# Minibinder design review: a YbjN domain target

The target is a YbjN domain-containing protein from Verrucomicrobiaceae.

Target sequence: MPEETKSPLEALIEPLEEFEYFADHQPAGDESLFERLYISLHVDEAQPDREYGVEIFFINDVTEVFGDQEEEEDAIIAQFMLILPFRIQIDAYLEVMRFCNLVNRMLPIGAFGLSEQDEAVYLRYCLAAESRAIPHNVLMEVVSAMEYACRAYASQFEALSTGAMKYDDIVREMEGNGQQLPSVGDPALFTNV

Starting binder sequence: SWFDFIRNAIKLDSIVNYALWKTGDKDAVVEMVEKLMELSRQGKGGLDLPDEVFERAVAYVRS

Structure prediction before any mutation:
């Protein structure tokens, strides 16, 4: 029998499972134009019904819509995206936007973003590469960095999103816990007698 | 699900902006979005979204 060849995203399942991640693969074909991989992260063990998952797909796969054109010299762009598992209430958008801005300066890769139309906070990273064959160490660096970002900030995003706290309250709490924050302006100390 | 809707909507935004960057051709990108909408109606495109989301993307490209 001919030897079966795994697709680029299907090939990532084994290393992910070795690190005890659940991965779900959807092949490209009759049922979907895009190949995708979904990875369940370990963010909130106390609330396992909270799903923190990363979707990976190649944005380049859209070229199938333009017809059979070969762009061999174009970089491959793999998008990694996670939606935080809670909605933003309508009067919290500015509070959440300020917090995205604050924490994004601390991320080694990716950025938190907000879509007012979708009522969601997302974490998104795009990897530019020579090929669709993602090296296992690169994959694990990206996945672990995204998992860390969620573990570090998801509860603050939720408190802001639900209106339980305001931006200034979150910052004060983080400073009270000894956390270093970028770009926190020094208050005018001249009245601090 | 709500997450699938949001994921697909953001994915469409990424695809549209990539296509605009690579082609510089608004008419070609509109045609792409309309093809994706037709595939979604058939359950084949991988972006299960209502027509109005695709129509907003077309309006954005044309703006």
């Amino acid at each position: 029998m001919p030897e079966e060849t795994k697709s680029p995203l299907e090939a990532l399942i084994e290393p992910l499972e070795e690190f005890e991640y659940f991965a779900d693969h959807q092949p490209a074909g009759d049922e979907s134009l895009f190949e995708r991989l979904y990875i369940s992260l370990h963010v909130d063990e106390a609330q396992p019904d909270r799903e923190y998952g990363v979707e990976i797909f190649f944005i380049n796969d859209v070229t199938e819509v333009f017809g059979d054109q070969e762009e061999e010299e174009d970089a491959i762009i793999a998008q990694f995206m996670l939606i935080l598992p809670f909605r933003i209430q309508i009067d919290a958008y500015l509070e959440v936007m300020r917090f995205c801005n604050l924490v994004n300066r601390m991320l080694p890769i990716g950025a938190f973003g907000l879509s007012e139309q979708d009522e969601a906070v997302y974490l998104r990273y795009c990897l530019a590469a020579e090929s669709r064959a993602i090296p296992h160490n690169v994959l694990m660096e990206v996945v672990s960095a995204m998992e860390y970002a969620c573990r570090a900030y998801a509860s603050q995003f939720e408190a802001l999103s639900t209106g339980a706290m305001k931006y200034d309250d979150i910052v004060r709490e983080m400073e009270g816990n000894g956390q270093q924050l970028p770009s926190v302006g020094d208050p005018a100390l001249f009245t601090n007698v | 699900s709500w997450f699938d809707f949001i994921r697909n909507a953001i994915k469409l935004d990424s695809i549209v902006n990539y296509a605009l960057w690579k082609t510089g051709d608004k008419d070609a990108v509109v045609e792409m979005v309309e093809k994706l909408m037709e595939l979604s109606r058939q359950g084949k495109g991988g972006l299960d979204l209502p027509d109005e989301v695709f129509e907003r993307a077309v309006a954005y490209v044309r703006s």

Every structure here, and every gain, loss or lack of change in binding, is computed rather than measured.

## Design 1

Tyrosine 18 to asparagine and threonine 23 to leucine in the binder's first helix come with methionine 32 to valine in the second and glycine 43 to histidine in the following loop. Predicted affinity falls sharply.

Binder Tyr18 originally lies against target Ile59, Asn60 and Val62, hydrogen-bonding to Asn60, while binder Thr23 and Met32 cover target Phe66. None of the replacements keeps a stable contact, and the binder sits differently. Lost hydrophobic packing is a plausible cause, though no single mutation can be blamed. The starting sequence remains the working design.

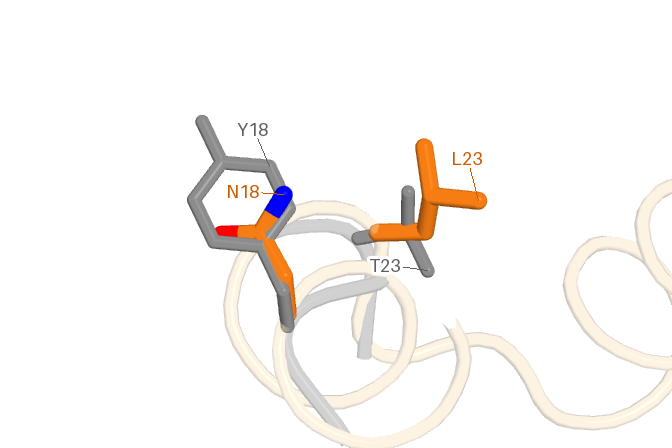
Tyrosine 18 to asparagine and threonine 23 to leucine, with the old binder overlaid on the new pose, old side chains gray, new ones orange, and target residues (elsewhere blue) too distant to draw. The close-ups each come from a single predicted structure, whose polar contacts are dashed; the text goes by what most predictions agree on, which may be fewer bonds.

## Design 2

Leucine 36 to phenylalanine, in the second helix, leaves computed binding about level. The leucine only grazes target Leu33 and Val65, whereas the ring rests against both and against Phe34. Binder Tyr18 loses its hydrogen bond to target Asn60, perhaps cancelling the gain. Leucine stays.

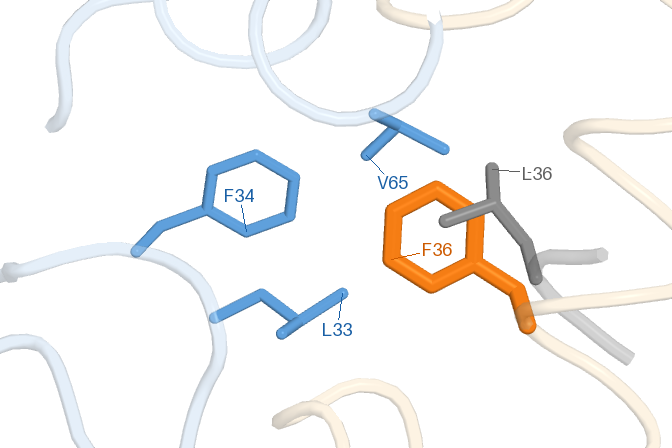
Leucine 36 to phenylalanine, beside target Leu33, Phe34 and Val65.

## Design 3

With leucine 47 to tyrosine in the loop, predicted affinity is lower. Either side chain meets target Phe34, so the cost may be indirect: binder Lys11 approaches the like-charged target Arg36, and binder Ser14 loses its hydrogen bond to target Arg124. The mutation is dropped.

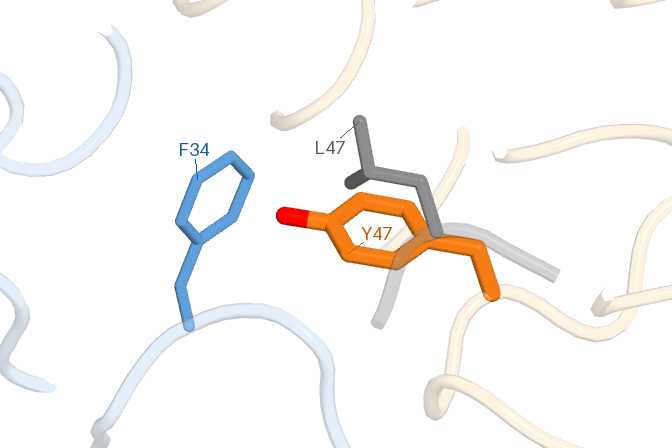
Leucine 47 to tyrosine, with target Phe34.

## Design 4

The loop mutation glycine 45 to serine sends computed binding sharply up. A glancing contact becomes a backbone-to-backbone hydrogen bond with target Leu33. Glycine can make this bond too, as it does in design 3, so serine may help by making the loop less flexible. This becomes the working design.

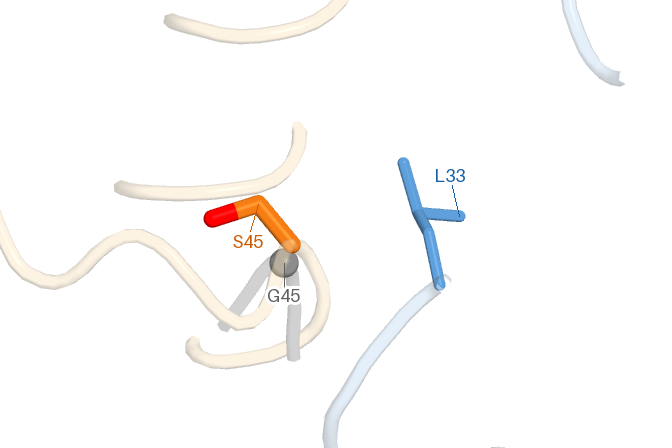
Glycine 45 to serine, next to target Leu33.

## Design 5

After alanine 9 to leucine in the first helix, the design is predicted to bind more weakly. Both residues merely brush target Asp118, a poor partner for added hydrocarbon. Packing shifts elsewhere, including a lost contact between binder Ile6 and target Ala120, but no clear cause emerges. Alanine is retained.

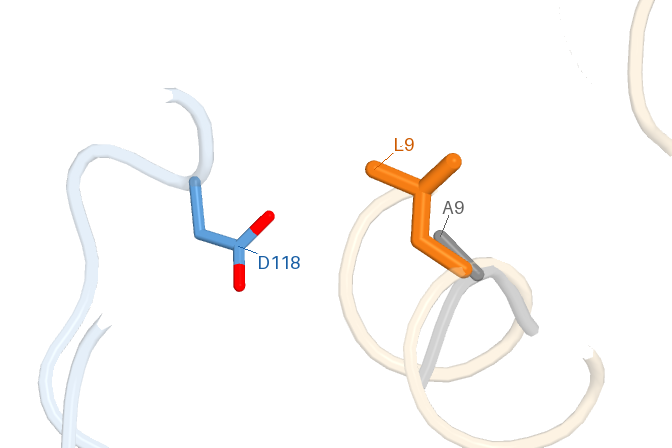
Alanine 9 to leucine, near target Asp118.

## Design 6

Phenylalanine 3 to isoleucine, early in the first helix, raises predicted affinity. Isoleucine keeps the ring's contacts with target Ile83 and Pro85, while binder Trp2 trades target Ala120 for Pro85. The smaller, branched side chain may fit this nonpolar patch more comfortably. It joins Ser45 in the working design.

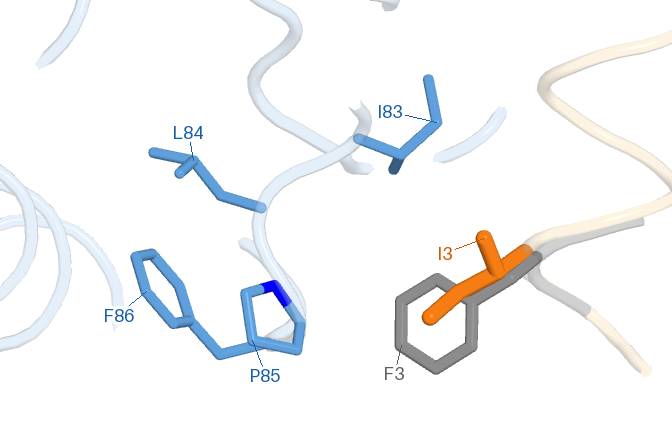
Phenylalanine 3 to isoleucine, with target Ile83, Leu84, Pro85 and Phe86.

## Design 7

This design combines isoleucine 6 to valine and lysine 11 to alanine in the first helix, serine 45 to alanine in the loop, and valine 58 to isoleucine in the third helix. Predicted affinity is essentially unchanged.

Binder Val6 and Ala45 preserve their predecessors' contacts, and position 58 has no lasting contact either way. Binder Ala11 still touches target Phe57 but gives up Phe34 and the salt bridge to Glu55. New hydrogen bonds may compensate, joining binder Trp2 to the target's Asp118 backbone and binder Asn8 to target Arg36. The set is not adopted.

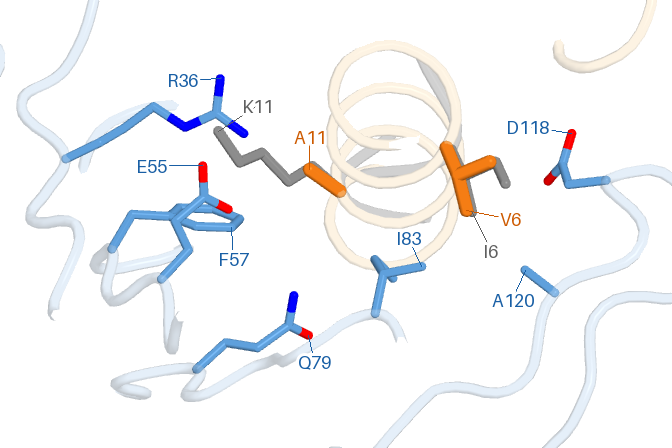
Lysine 11 to alanine and isoleucine 6 to valine, with target residues including Glu55, Phe57, Ile83 and Asp118.

## Design 8

With serine 14 to asparagine, midway along the first helix, computed binding goes down. Both residues hydrogen-bond to target Gln79 and Arg124. The larger amide may nudge the helix, since binder Lys11 loses touch with target Phe34. The working design keeps serine.

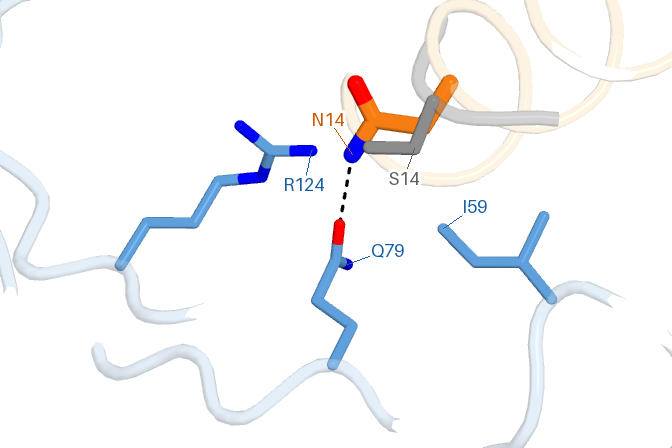
Serine 14 to asparagine, among target Ile59, Gln79 and Arg124.

## Design 9

The second helix takes methionine 32 to isoleucine, and predicted affinity falls. Contact with target Phe66 persists, but binder Ser14 and Tyr18 lose their hydrogen bonds to target Arg124 and Asn60, respectively. A branched residue may seat the binder less well than flexible methionine, which stays.

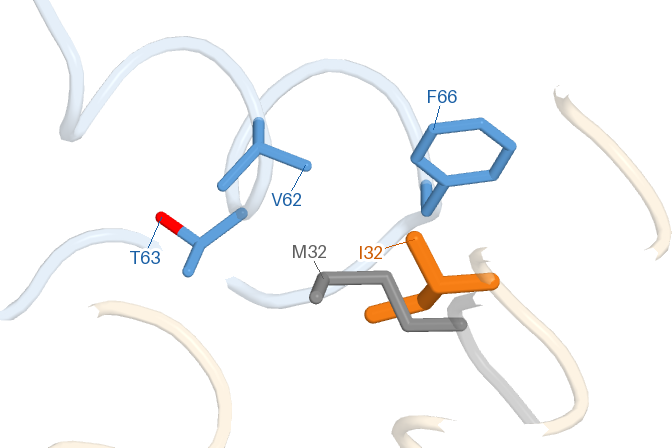
Methionine 32 to isoleucine, beside target Val62, Thr63 and Phe66.

## Design 10

Four mutations alter the first helix: phenylalanine 5 to histidine, isoleucine 6 to valine, isoleucine 10 to leucine and lysine 11 to alanine. The result is predicted to bind more tightly.

Like the residues they replace, binder His5 skims target Asp118 and binder Leu10 sits against target Met81 and Tyr122. Binder Val6 and Ala11 behave as in design 7, and the hydrogen bonds from binder Trp2 and Asn8 reappear. Since design 7 is neutral, His5 or Leu10 may matter, but neither is tested alone and the contacts do not explain the difference. All four enter the working design.

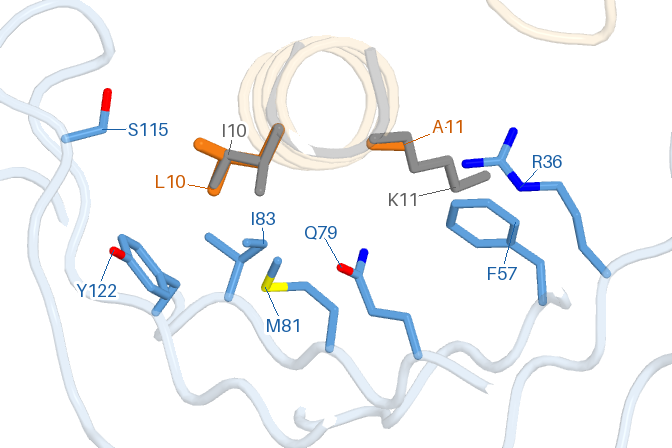
Lysine 11 to alanine and isoleucine 10 to leucine, with target residues including Phe57, Met81 and Tyr122.

## Design 11

Arginine 7 to serine and asparagine 8 to aspartate in the first helix accompany valine 33 to isoleucine in the second and leucine 47 to phenylalanine in the loop. Computed binding holds about steady.

Binder Ser7 hydrogen-bonds to target Glu55, replacing arginine's packing against that residue and Tyr38. Binder Asp8 turns a hydrogen bond with target Arg36 into a salt bridge but lies near target Glu55, so attraction and repulsion may balance. Binder Phe47 keeps the contact with target Phe34, and binder position 33 stays unengaged. None is carried forward.

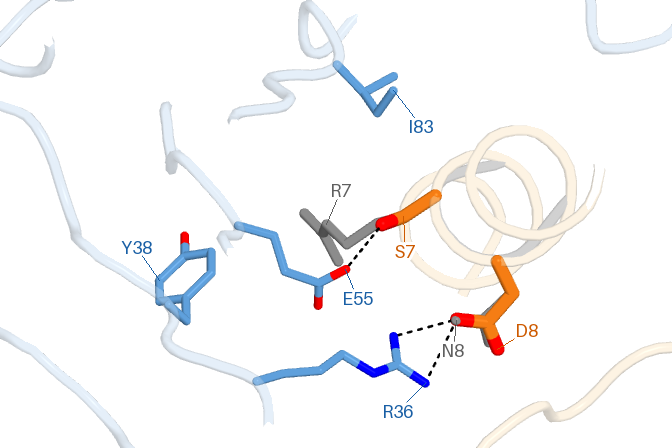
Arginine 7 to serine and asparagine 8 to aspartate, with target Arg36, Tyr38, Glu55 and Ile83.

## Design 12

Asparagine 8 to arginine, in the first helix, makes little difference to predicted affinity. The hydrogen bond to target Arg36 gives way to two neighbouring positive charges. The contacts do not explain this tolerance, though solvent may screen the repulsion. Asparagine remains.

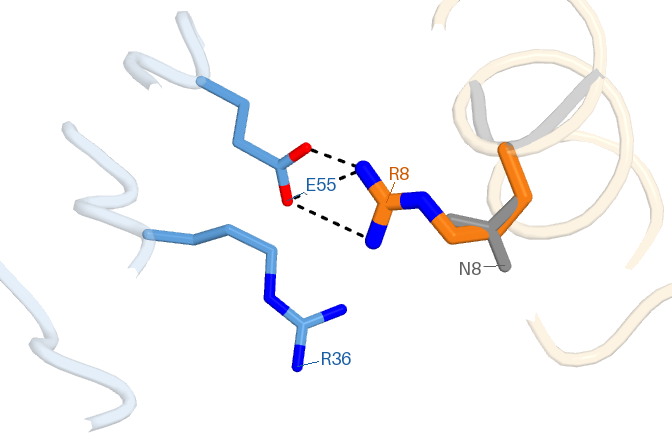
Asparagine 8 to arginine, near target Arg36 and Glu55.

## Design 13

Alanine 11 to tyrosine in the first helix is combined with lysine 44 to serine and serine 45 to histidine in the loop, and arginine 56 to serine in the third helix. Computed binding goes down steeply.

Binder Tyr11 reaches target Phe34 and Arg36 as well as Phe57. However, both loop positions lose their backbone hydrogen bonds to target Leu33, and binder position 56 leaves target Gln117. Binder Ser14 and Tyr18 each lose a hydrogen bond too. These losses probably outweigh the added packing, and the set is discarded.

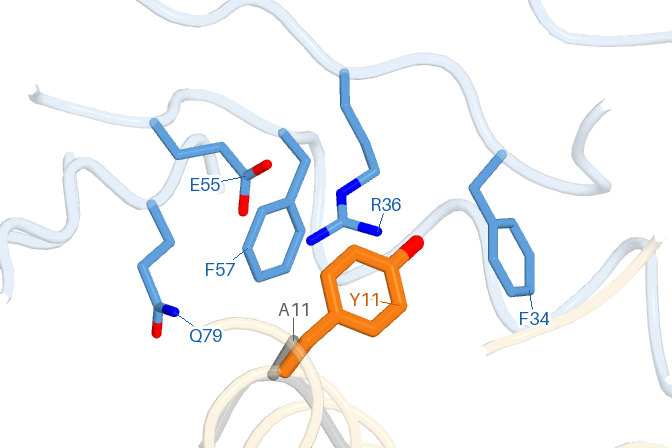
Alanine 11 to tyrosine, among target Phe34, Arg36, Glu55, Phe57 and Gln79.

## Design 14

The first helix takes leucine 10 to glutamine and serine 14 to phenylalanine, while the loop takes glycine 43 to histidine and glycine 46 to tryptophan. Predicted affinity is lower.

Binder Gln10 adds a hydrogen bond to target Ser115, and binder His43 remains peripheral. Binder Trp46 spreads over target Phe34, Arg36 and Phe57, exchanging glycine's hydrogen bonds for others. Meanwhile, binder Phe14 cannot reproduce serine's bonds to target Gln79 and Arg124, and binder Ser45 loses its bond to target Leu33. The extra bulk seems a poor trade, and the working design stands.

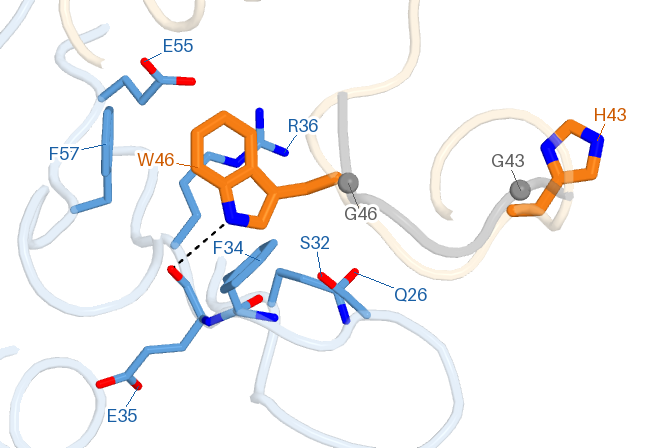
Glycine 46 to tryptophan and glycine 43 to histidine, with target residues including Ser32, Phe34, Arg36 and Phe57.

## Design 15

With arginine 56 to histidine in the third helix, predicted affinity scarcely moves. The contact with target Gln117 disappears, suggesting that it contributes little. Arginine is kept.

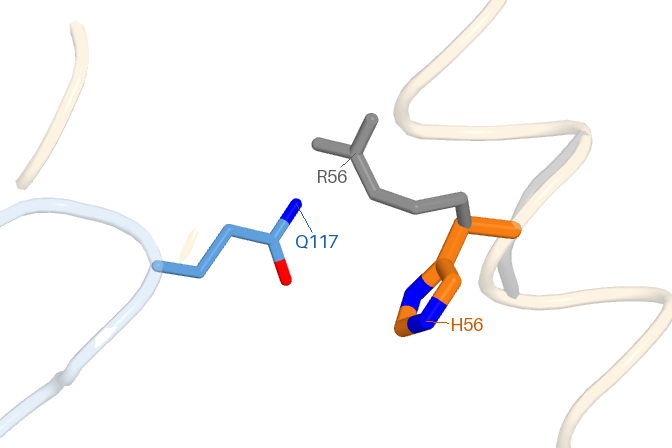
Arginine 56 to histidine, with target Gln117.

## What the predictions favor

Design 10 is the best overall, with predicted affinity far higher than the start. It carries Ile3, His5, Val6, Leu10, Ala11 and Ser45.

Final binder sequence: SWIDHVRNALALDSIVNYALWKTGDKDAVVEMVEKLMELSRQGKSGLDLPDEVFERAVAYVRS

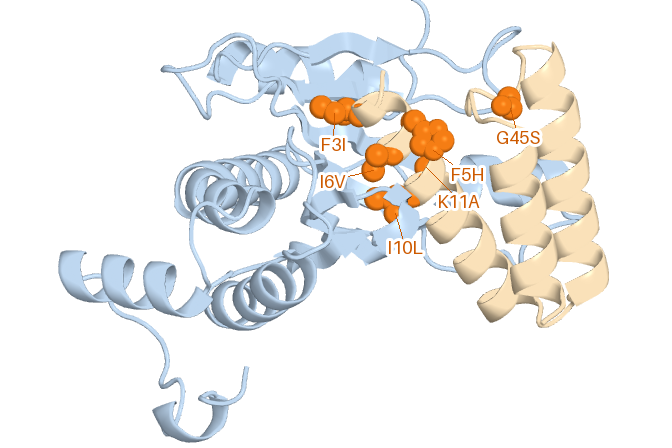
The final complex, with the target pale blue, the binder pale orange and side chains that differ from the start as orange spheres.

The predictions favor a hydrophobic first-helix face, with binder Trp2 beside target Phe86 and compact aliphatic residues at 3, 6, 10 and 15 covering target Pro85, Ile83, Met81 and Phe57. Further along, they favor the binder's small, polar Ser14 against target Gln79 and Arg124, aromatic Tyr18 bonding to target Asn60, and flexible Met32 on target Phe66. In the loop, a small residue at 45, serine in preference to glycine, supports backbone pairing with target Leu33.

Binder positions 7, 8, 36 and 56 appear tolerant, and position 11 needs no salt bridge. The predictions argue against leucine at 9, larger residues at 14, branching at 32, tyrosine at 47, and combinations that add aromatic bulk at the expense of the loop's backbone hydrogen bonds.